Student: Which surface of the target, a cold-shock protein from Actinomycetota, does this nanobody cover?

Target sequence: MPQGTIKSFDHGTRSGSLVLDDMTEFAYDTATFQASALAELRIGQRVRFDLEGSGDDRRVTNLQLVSL

Starting nanobody: EVQLVESGGGLVQPGGSLRLSCAASGRTFSRYSMAWFRQAPGQEREFVAGINWDGGKTLYADSVRGRFTNSRDNSKNTLYLQMNSLRAEDTAVYYCAAFRWERDSSSDSDKLKEYWGQGTLVTVSS

The predicted pose of the binder on its target:
């Protein structure tokens, strides 16, 4: 399960971007955020997620905070 | 374990330059990707710049691209942020952070290793 760091969160759209440790950037959309059941995401938070699809069409799903 | 200590902050005039340093204590600095964040009073924390563990790839926030340069020297266990053409909006406490995930046999038992410094204040004021 990939892990990354929240780079941006738009409070209006409730979507944003995250970055993997190799500096690869992925967007997460509003649906992914809503499915996470989180109230918000903060910049610098560590997250776990799945990548669905293949190649350049991969999308972020199953977004979770890393908090153990 | 890693401790991070930022330095190099201070008062500077608009258009000026500062170089921030983030010294890491620990022998595994090259295992970590590093990033700079900043937070002005009453504002949400903002991503500034990231750099992967060997320095081969960097990423910048649009607000600083072309003005700030993120770099690292793994032989000195130090991360640098060269800040040029400073503006009043760059006034903030700047934090360095280090991130490494551990690749164990179980993803649910993976321990995320993240470390944050105490911050260094940069004030850009005429």

Tutor: It covers a patch of strands and loops, including the target's Thr5, Lys7, Val19, Met23, Gly44 and Arg46. Numbering runs sequentially along each chain, without an antibody scheme. All structures and binding effects here are computed, not measured. Each round edits the template, the best nanobody so far.

Student: Round one combines I51V, F99G, D108N and L112K. Binder Phe99 rests on target Thr5 and Arg46, Leu112 meets Arg46 and Val66, Ile51 grazes Met23, and Asp108 has no steady partner. Is binding predicted to improve?

Tutor: No, it is far worse, with no reliable pose. Losing the ring and putting lysine beside the target's arginine could both hurt, but neither is isolated.

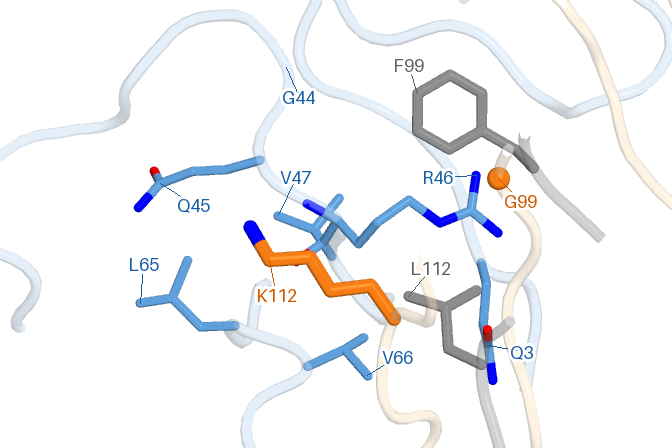
L112K and F99G near target Gly44, Arg46 and Val66, with old side chains gray, new ones orange and target residues blue. Dashes in these pictures mark polar contacts in a single prediction; the text goes by what most predictions agree on, which may be fewer bonds.

Student: Next come S33A and E102F. Binder Ser33 touches target Asp21 and hydrogen-bonds to its backbone, while Glu102 has no lasting contact. Tell me whether predicted affinity rises or falls.

Tutor: It rises, and this becomes the template. Ala33 still touches target Asp21, and Phe102 reaches Gln3. Binder Arg45 also bonds to target Ile43's backbone, and binder Glu114 meets Arg46. The added packing may outweigh the lost serine bond, though the edits share the credit.

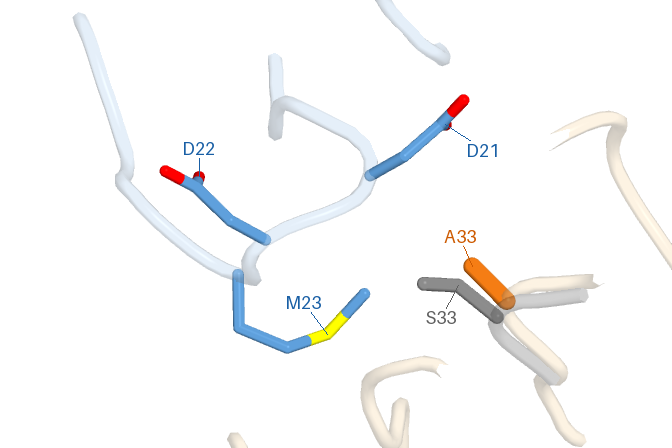
S33A beside target Asp21, Asp22 and Met23.

Student: Now I51Y and S109T. Binder Ile51 brushes target Met23, and Ser109 holds nothing steadily. True or false: predicted binding weakens.

Tutor: True, sharply, and the pose becomes uncertain. Tyrosine might crowd the nanobody's own core, but the contacts don't explain the drop.

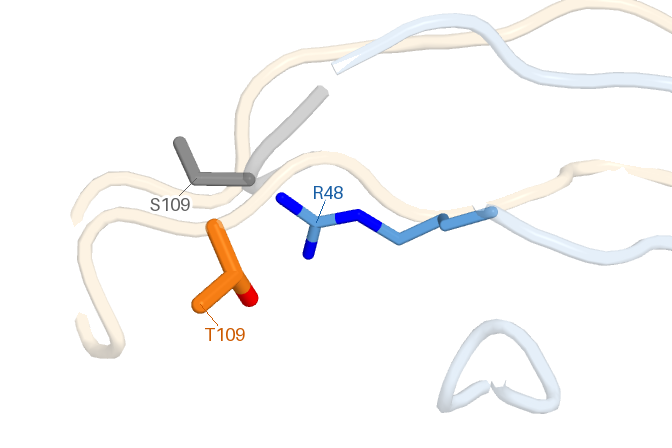
S109T near target Arg48.

Student: What affinity change is expected from L112I alone? That CDR3 leucine lies against target Arg46 and Val66.

Tutor: None to speak of, so the template stays. Isoleucine makes no steady contact, which suggests the leucine's packing is dispensable.

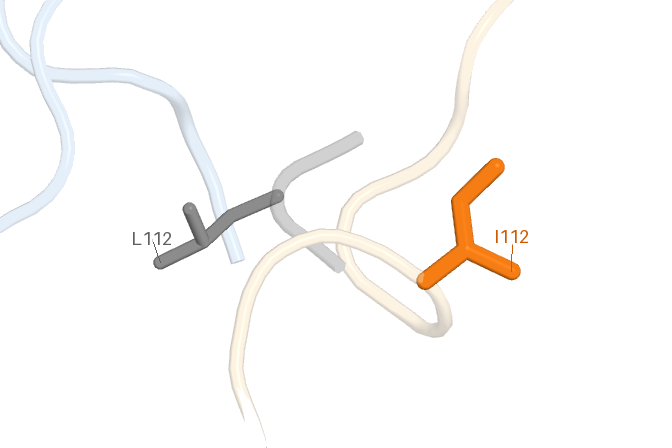
L112I, with no target residue close enough to draw.

Student: Take G50D, L59F, D110N and K111R. Binder Leu59 nestles against target Lys7, Val19 and Met23. Gly50 skims Met23, Asp110 skims Ser67, and Lys111 has no regular partner. Does the modelled binding get better?

Tutor: No, much worse, and no convincing pose emerges. Both CDR2 edits add bulk near target Met23, a possible cause that this combination cannot establish.

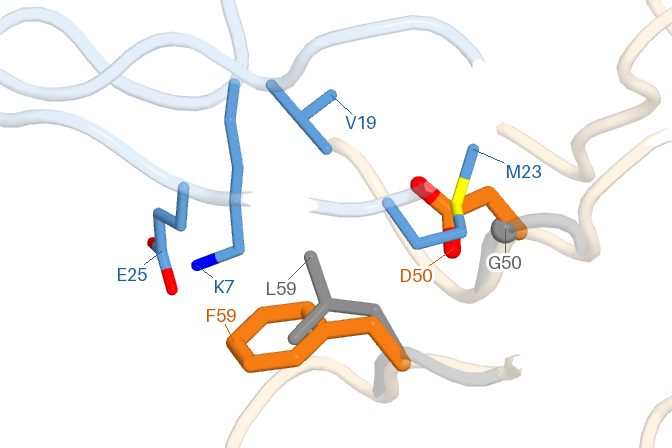
L59F and G50D near target Lys7, Val19 and Met23.

Student: Next are A33D, K57D, F102Q and L112N, where the binder touches target Asp21, Met23, Gln3, and Arg46 with Val66, respectively. Is affinity predicted to be gained or lost?

Tutor: Lost, heavily, along with any dependable pose. The new aspartates may be repelled by the target's acidic Asp21 and Asp22, while the other edits remove hydrophobic surface.

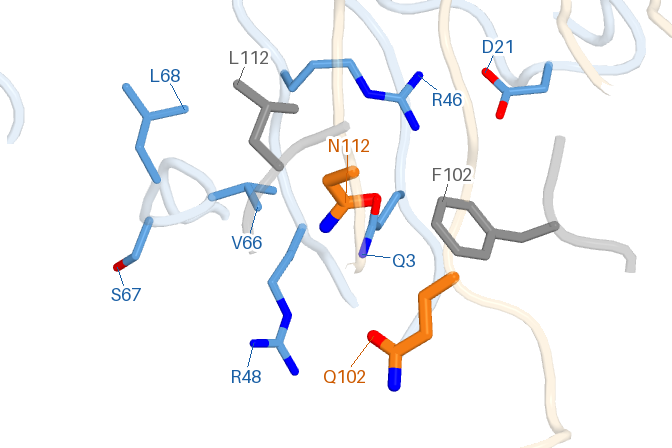
L112N and F102Q near target Gln3, Arg46 and Val66.

Student: Consider A33L, N52Y, L59Y and D108S. Binder Ala33 meets target Asp21, Asn52 meets Asp22, Leu59 meets Lys7, Val19 and Met23, and Asp108 has no fixed partner. True or false: computed binding falls below the template's.

Tutor: True, far below, with the pose unresolved. Every contacting residue edited here grows, so crowding is plausible, though I cannot say where.

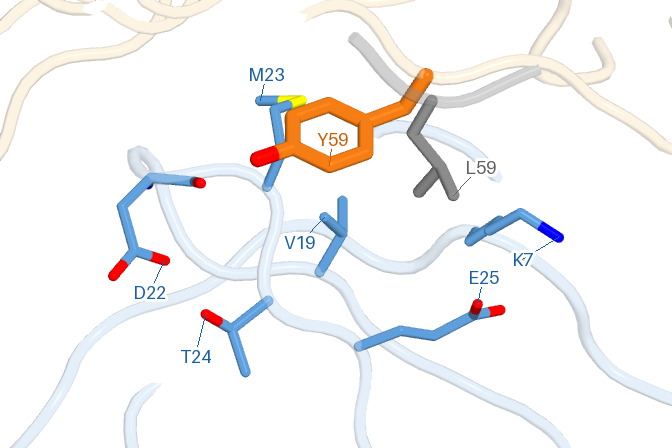
L59Y near target Lys7, Val19 and Met23.

Student: What is the expected affinity change for L59F by itself, at that same contact with target Lys7, Val19 and Met23?

Tutor: A large decrease, with no trustworthy pose. The site seems to fit leucine's branched chain but not a rigid ring. That could also account for the earlier losses involving phenylalanine or tyrosine here.

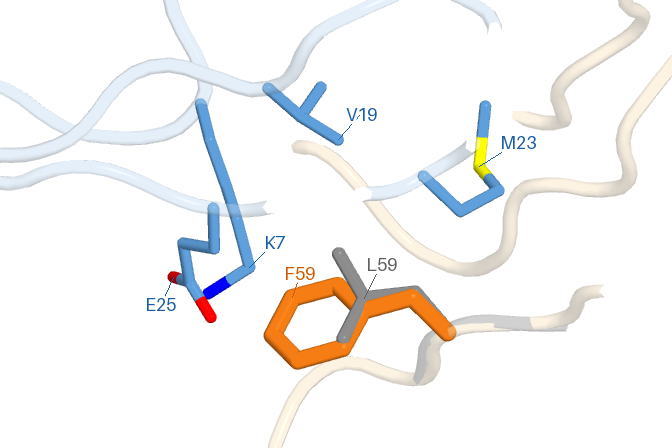
L59F against target Lys7, Val19 and Met23.

Student: Binder Gly50 only just reaches target Met23. Is G50S predicted to bind better?

Tutor: No, far worse, and the complex has no clear pose. Even a small side chain may lack room, or the nanobody's backbone may need glycine there.

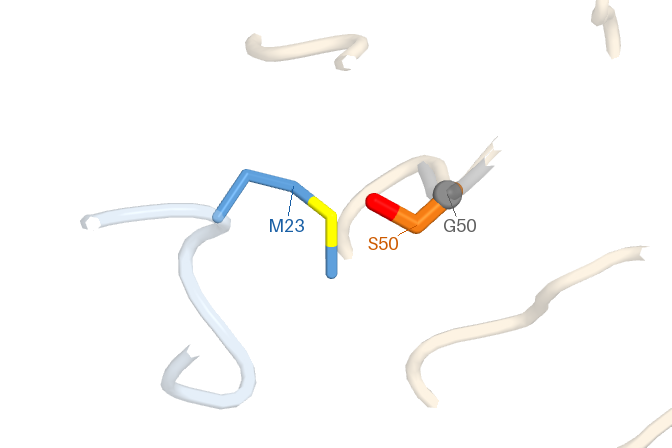
G50S beside target Met23.

Student: And G50D with D108H? Binder Gly50 grazes target Met23, while Asp108 lacks a stable contact. Tell me which way predicted affinity goes.

Tutor: Steeply down, again without a reliable pose. That fits a need for glycine at binder position 50, although the histidine's effect isn't separated.

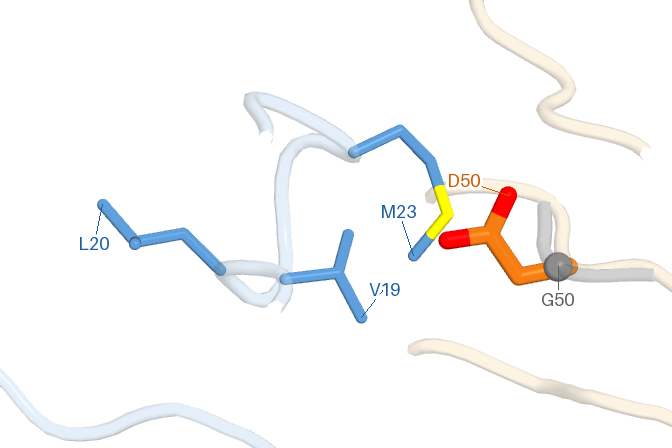
G50D near target Val19, Leu20 and Met23.

Student: F99Y changes the CDR3 ring lying on target Thr5 and Arg46. True or false: it is predicted to bind less well.

Tutor: False; predicted binding improves, and Tyr99 joins the template. It keeps both contacts and adds a hydrogen bond to target Gly44's backbone, though binder Glu114 leaves Arg46. The hydroxyl probably explains the gain, anchoring a ring that already fits.

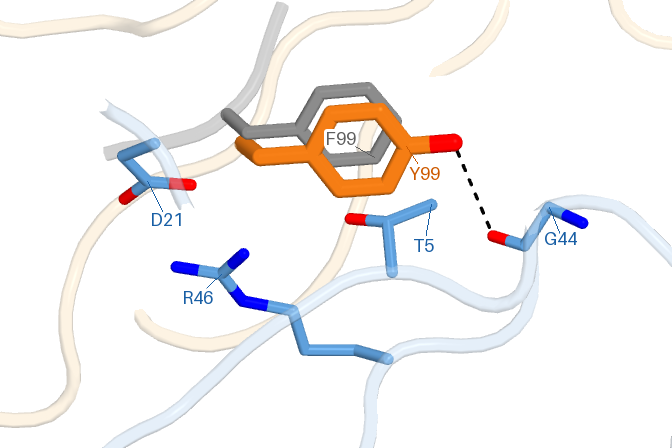
F99Y among target Thr5, Asp21, Gly44 and Arg46.

Student: Now R31T, G56S, K57S and S106D. Of these binder residues, only Lys57 has a steady contact, with target Met23. What happens to expected affinity?

Tutor: It increases, and all four edits carry forward. Ser57 keeps the Met23 contact, and the others still hold nothing. In CDR3, Tyr99 now presses on target Gly44, Trp101 on Pro2, and Phe102 on Arg48. The loop may settle better indirectly, but no single edit can be credited.

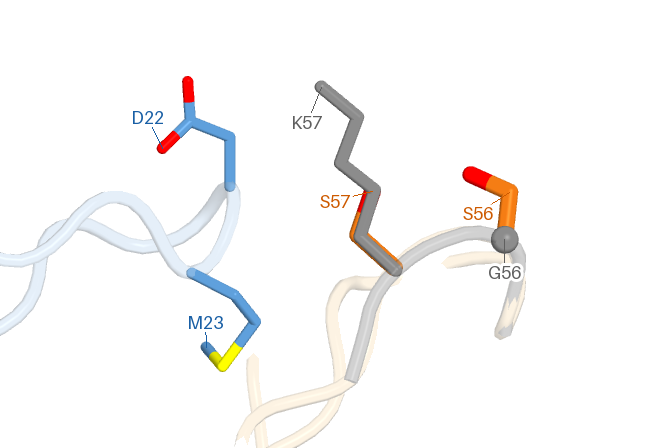
K57S and G56S near target Asp22 and Met23.

Student: Next are N52H and E114Q. Binder Asn52 lightly brushes target Asp21, Asp22 and Met23. Glu114 by now lies against target Arg46, hydrogen-bonding to its backbone and to Ser67. Does the prediction show stronger binding?

Tutor: No, much weaker. His52 touches target Asp22, and Gln114 bonds to Gly44's backbone instead of its former partners. Binder Ser57 gains a bond to Asp22's backbone and Arg45 packs against Ile43, but Tyr99 loses its hold on target Gly44, and Phe102 its backbone bond to Gln3. Neutralizing the glutamate may unsettle CDR3, though the histidine could contribute.

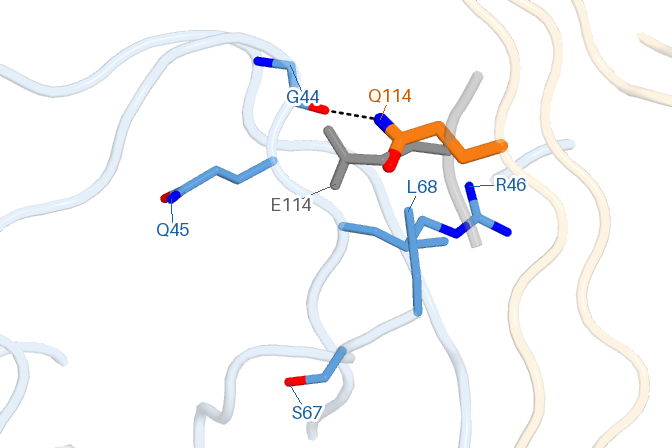
E114Q near target Gly44, Arg46 and Ser67.

Student: W53S and D54S alter CDR2 residues with no consistent target contact in this template. Is affinity predicted to rise or fall?

Tutor: Neither, and the template stays. The serines find no partner either, though binder Arg45 packs against target Ile43. The tryptophan appears unnecessary here.

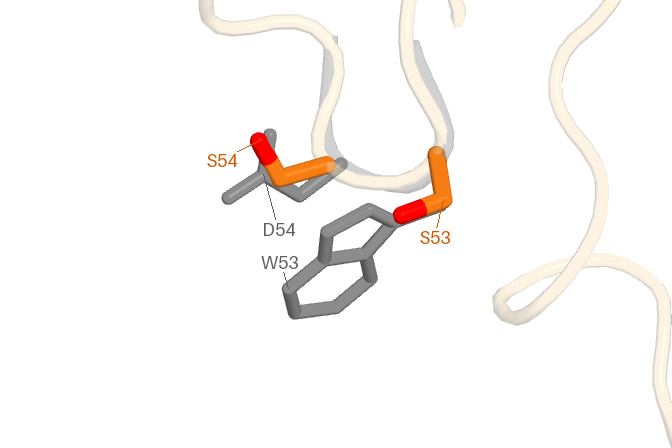
W53S and D54S, with no target residue near enough to show.

Student: K113A shortens a CDR3 lysine that now rests on target Arg46 and Val66. True or false: modelled binding suffers.

Tutor: True, severely, and no firm pose remains. Lysine's long hydrocarbon stem probably supplies packing that alanine cannot, even beside a positive arginine.

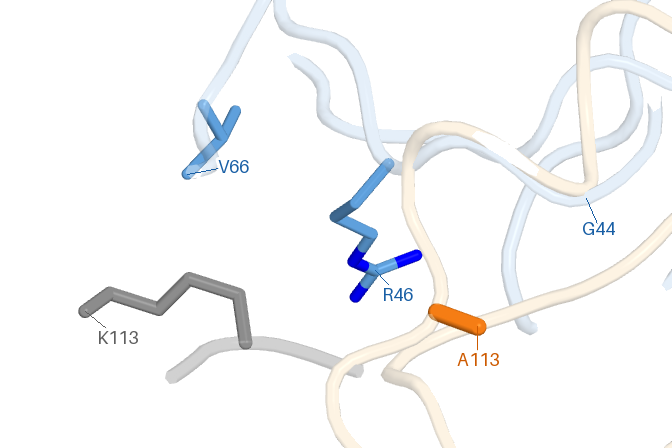
K113A near target Gly44, Arg46 and Val66.

Student: What change is expected from D54S with K113A? Binder Asp54 has no steady partner, and Lys113 contacts target Arg46 and Val66.

Tutor: A large decrease, with the pose again in doubt. Losing the lysine is enough to explain it, and the serine offers no rescue.

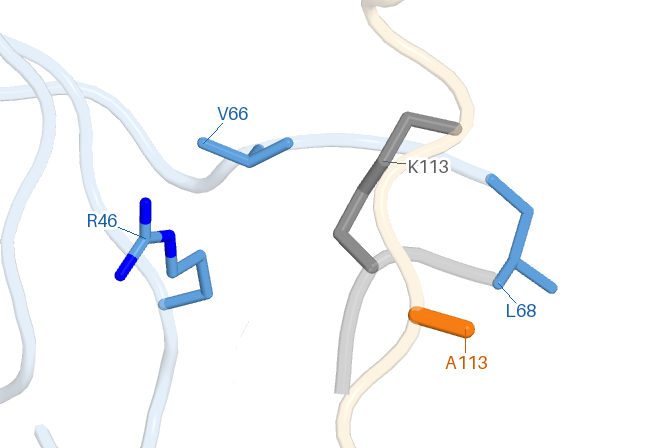
K113A near target Arg46, Val66 and Leu68.

Student: Is binding predicted to improve with just D54S, at that CDR2 position without a lasting contact?

Tutor: No, it is about the same, so the template stands. Serine also stays clear of the target, which supports attributing the previous drop to K113A.

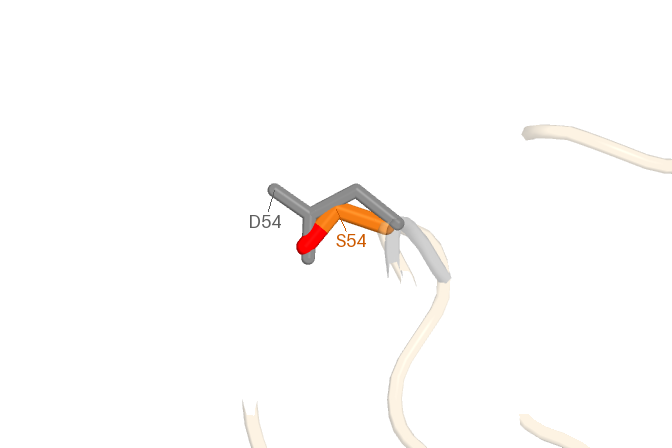
D54S, with no target residue within drawing range.

Student: Take S57Y, Y99L, W101F and K113S. Binder Ser57 touches target Met23, and Tyr99 covers Thr5, Gly44 and Arg46, bonding to Gly44's backbone. Trp101 meets target Pro2 and Gln3, and Lys113 meets Arg46 and Val66. Does predicted affinity go up or down?

Tutor: Far down, with no credible pose. Removing the tyrosine's hydroxyl and shortening the lysine both plausibly hurt, given the single edits there, but individual shares are unknown.

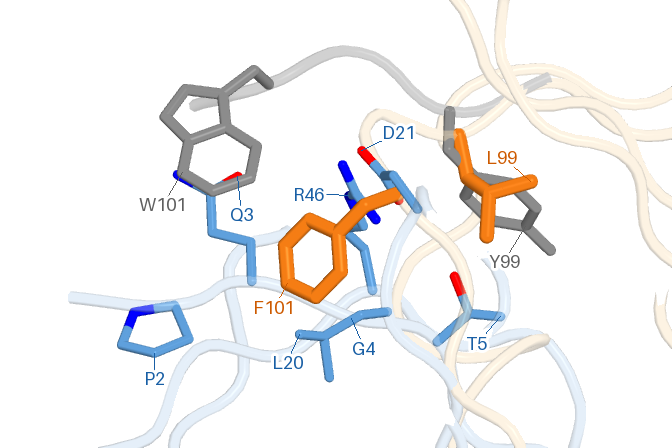
W101F and Y99L near target Pro2, Gln3, Thr5 and Arg46.

Student: Which design comes out best overall?

Tutor: The round twelve template, carrying R31T, S33A, G56S, K57S, F99Y, E102F and S106D. It is predicted to bind far better than the starting nanobody, with a confidently modelled interface.

Final nanobody: EVQLVESGGGLVQPGGSLRLSCAASGRTFSTYAMAWFRQAPGQEREFVAGINWDGSSTLYADSVRGRFTNSRDNSKNTLYLQMNSLRAEDTAVYYCAAYRWFRDSDSDSDKLKEYWGQGTLVTVSS

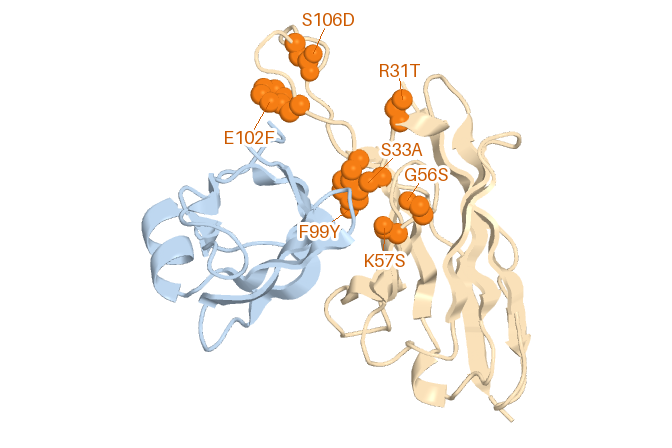
The whole final complex, with the target pale blue, the binder pale orange and side chains that differ from the start as orange spheres.

Student: So what does this target want from a binder?

Tutor: The predictions favor a CDR3 gathered around target Arg46. Binder Tyr99 supplies a ring there and a hydrogen bond to Gly44's backbone, Lys113 a long side chain against Arg46 and Val66, and Glu114 bonds to Arg46's backbone and Ser67. The aromatic Trp101 and Phe102 extend coverage to target Pro2, Gln3 and Arg48, and binder Asp104 forms a salt bridge with Arg48. Framework Phe37, Arg45 and Trp116 meet the target's Ile43 and Gly44 region.

Around target Lys7, Val19 and Met23, the predictions favor modest size, with leucine at binder position 59 and glycine at 50. Small residues at 33 and 57 fit too, though neither is tested alone. Binder positions 53, 54 and 112 tolerate some change. The things to avoid are rings at 59, side chains at 50, shortening Lys113 and, less certainly, neutralizing Glu114.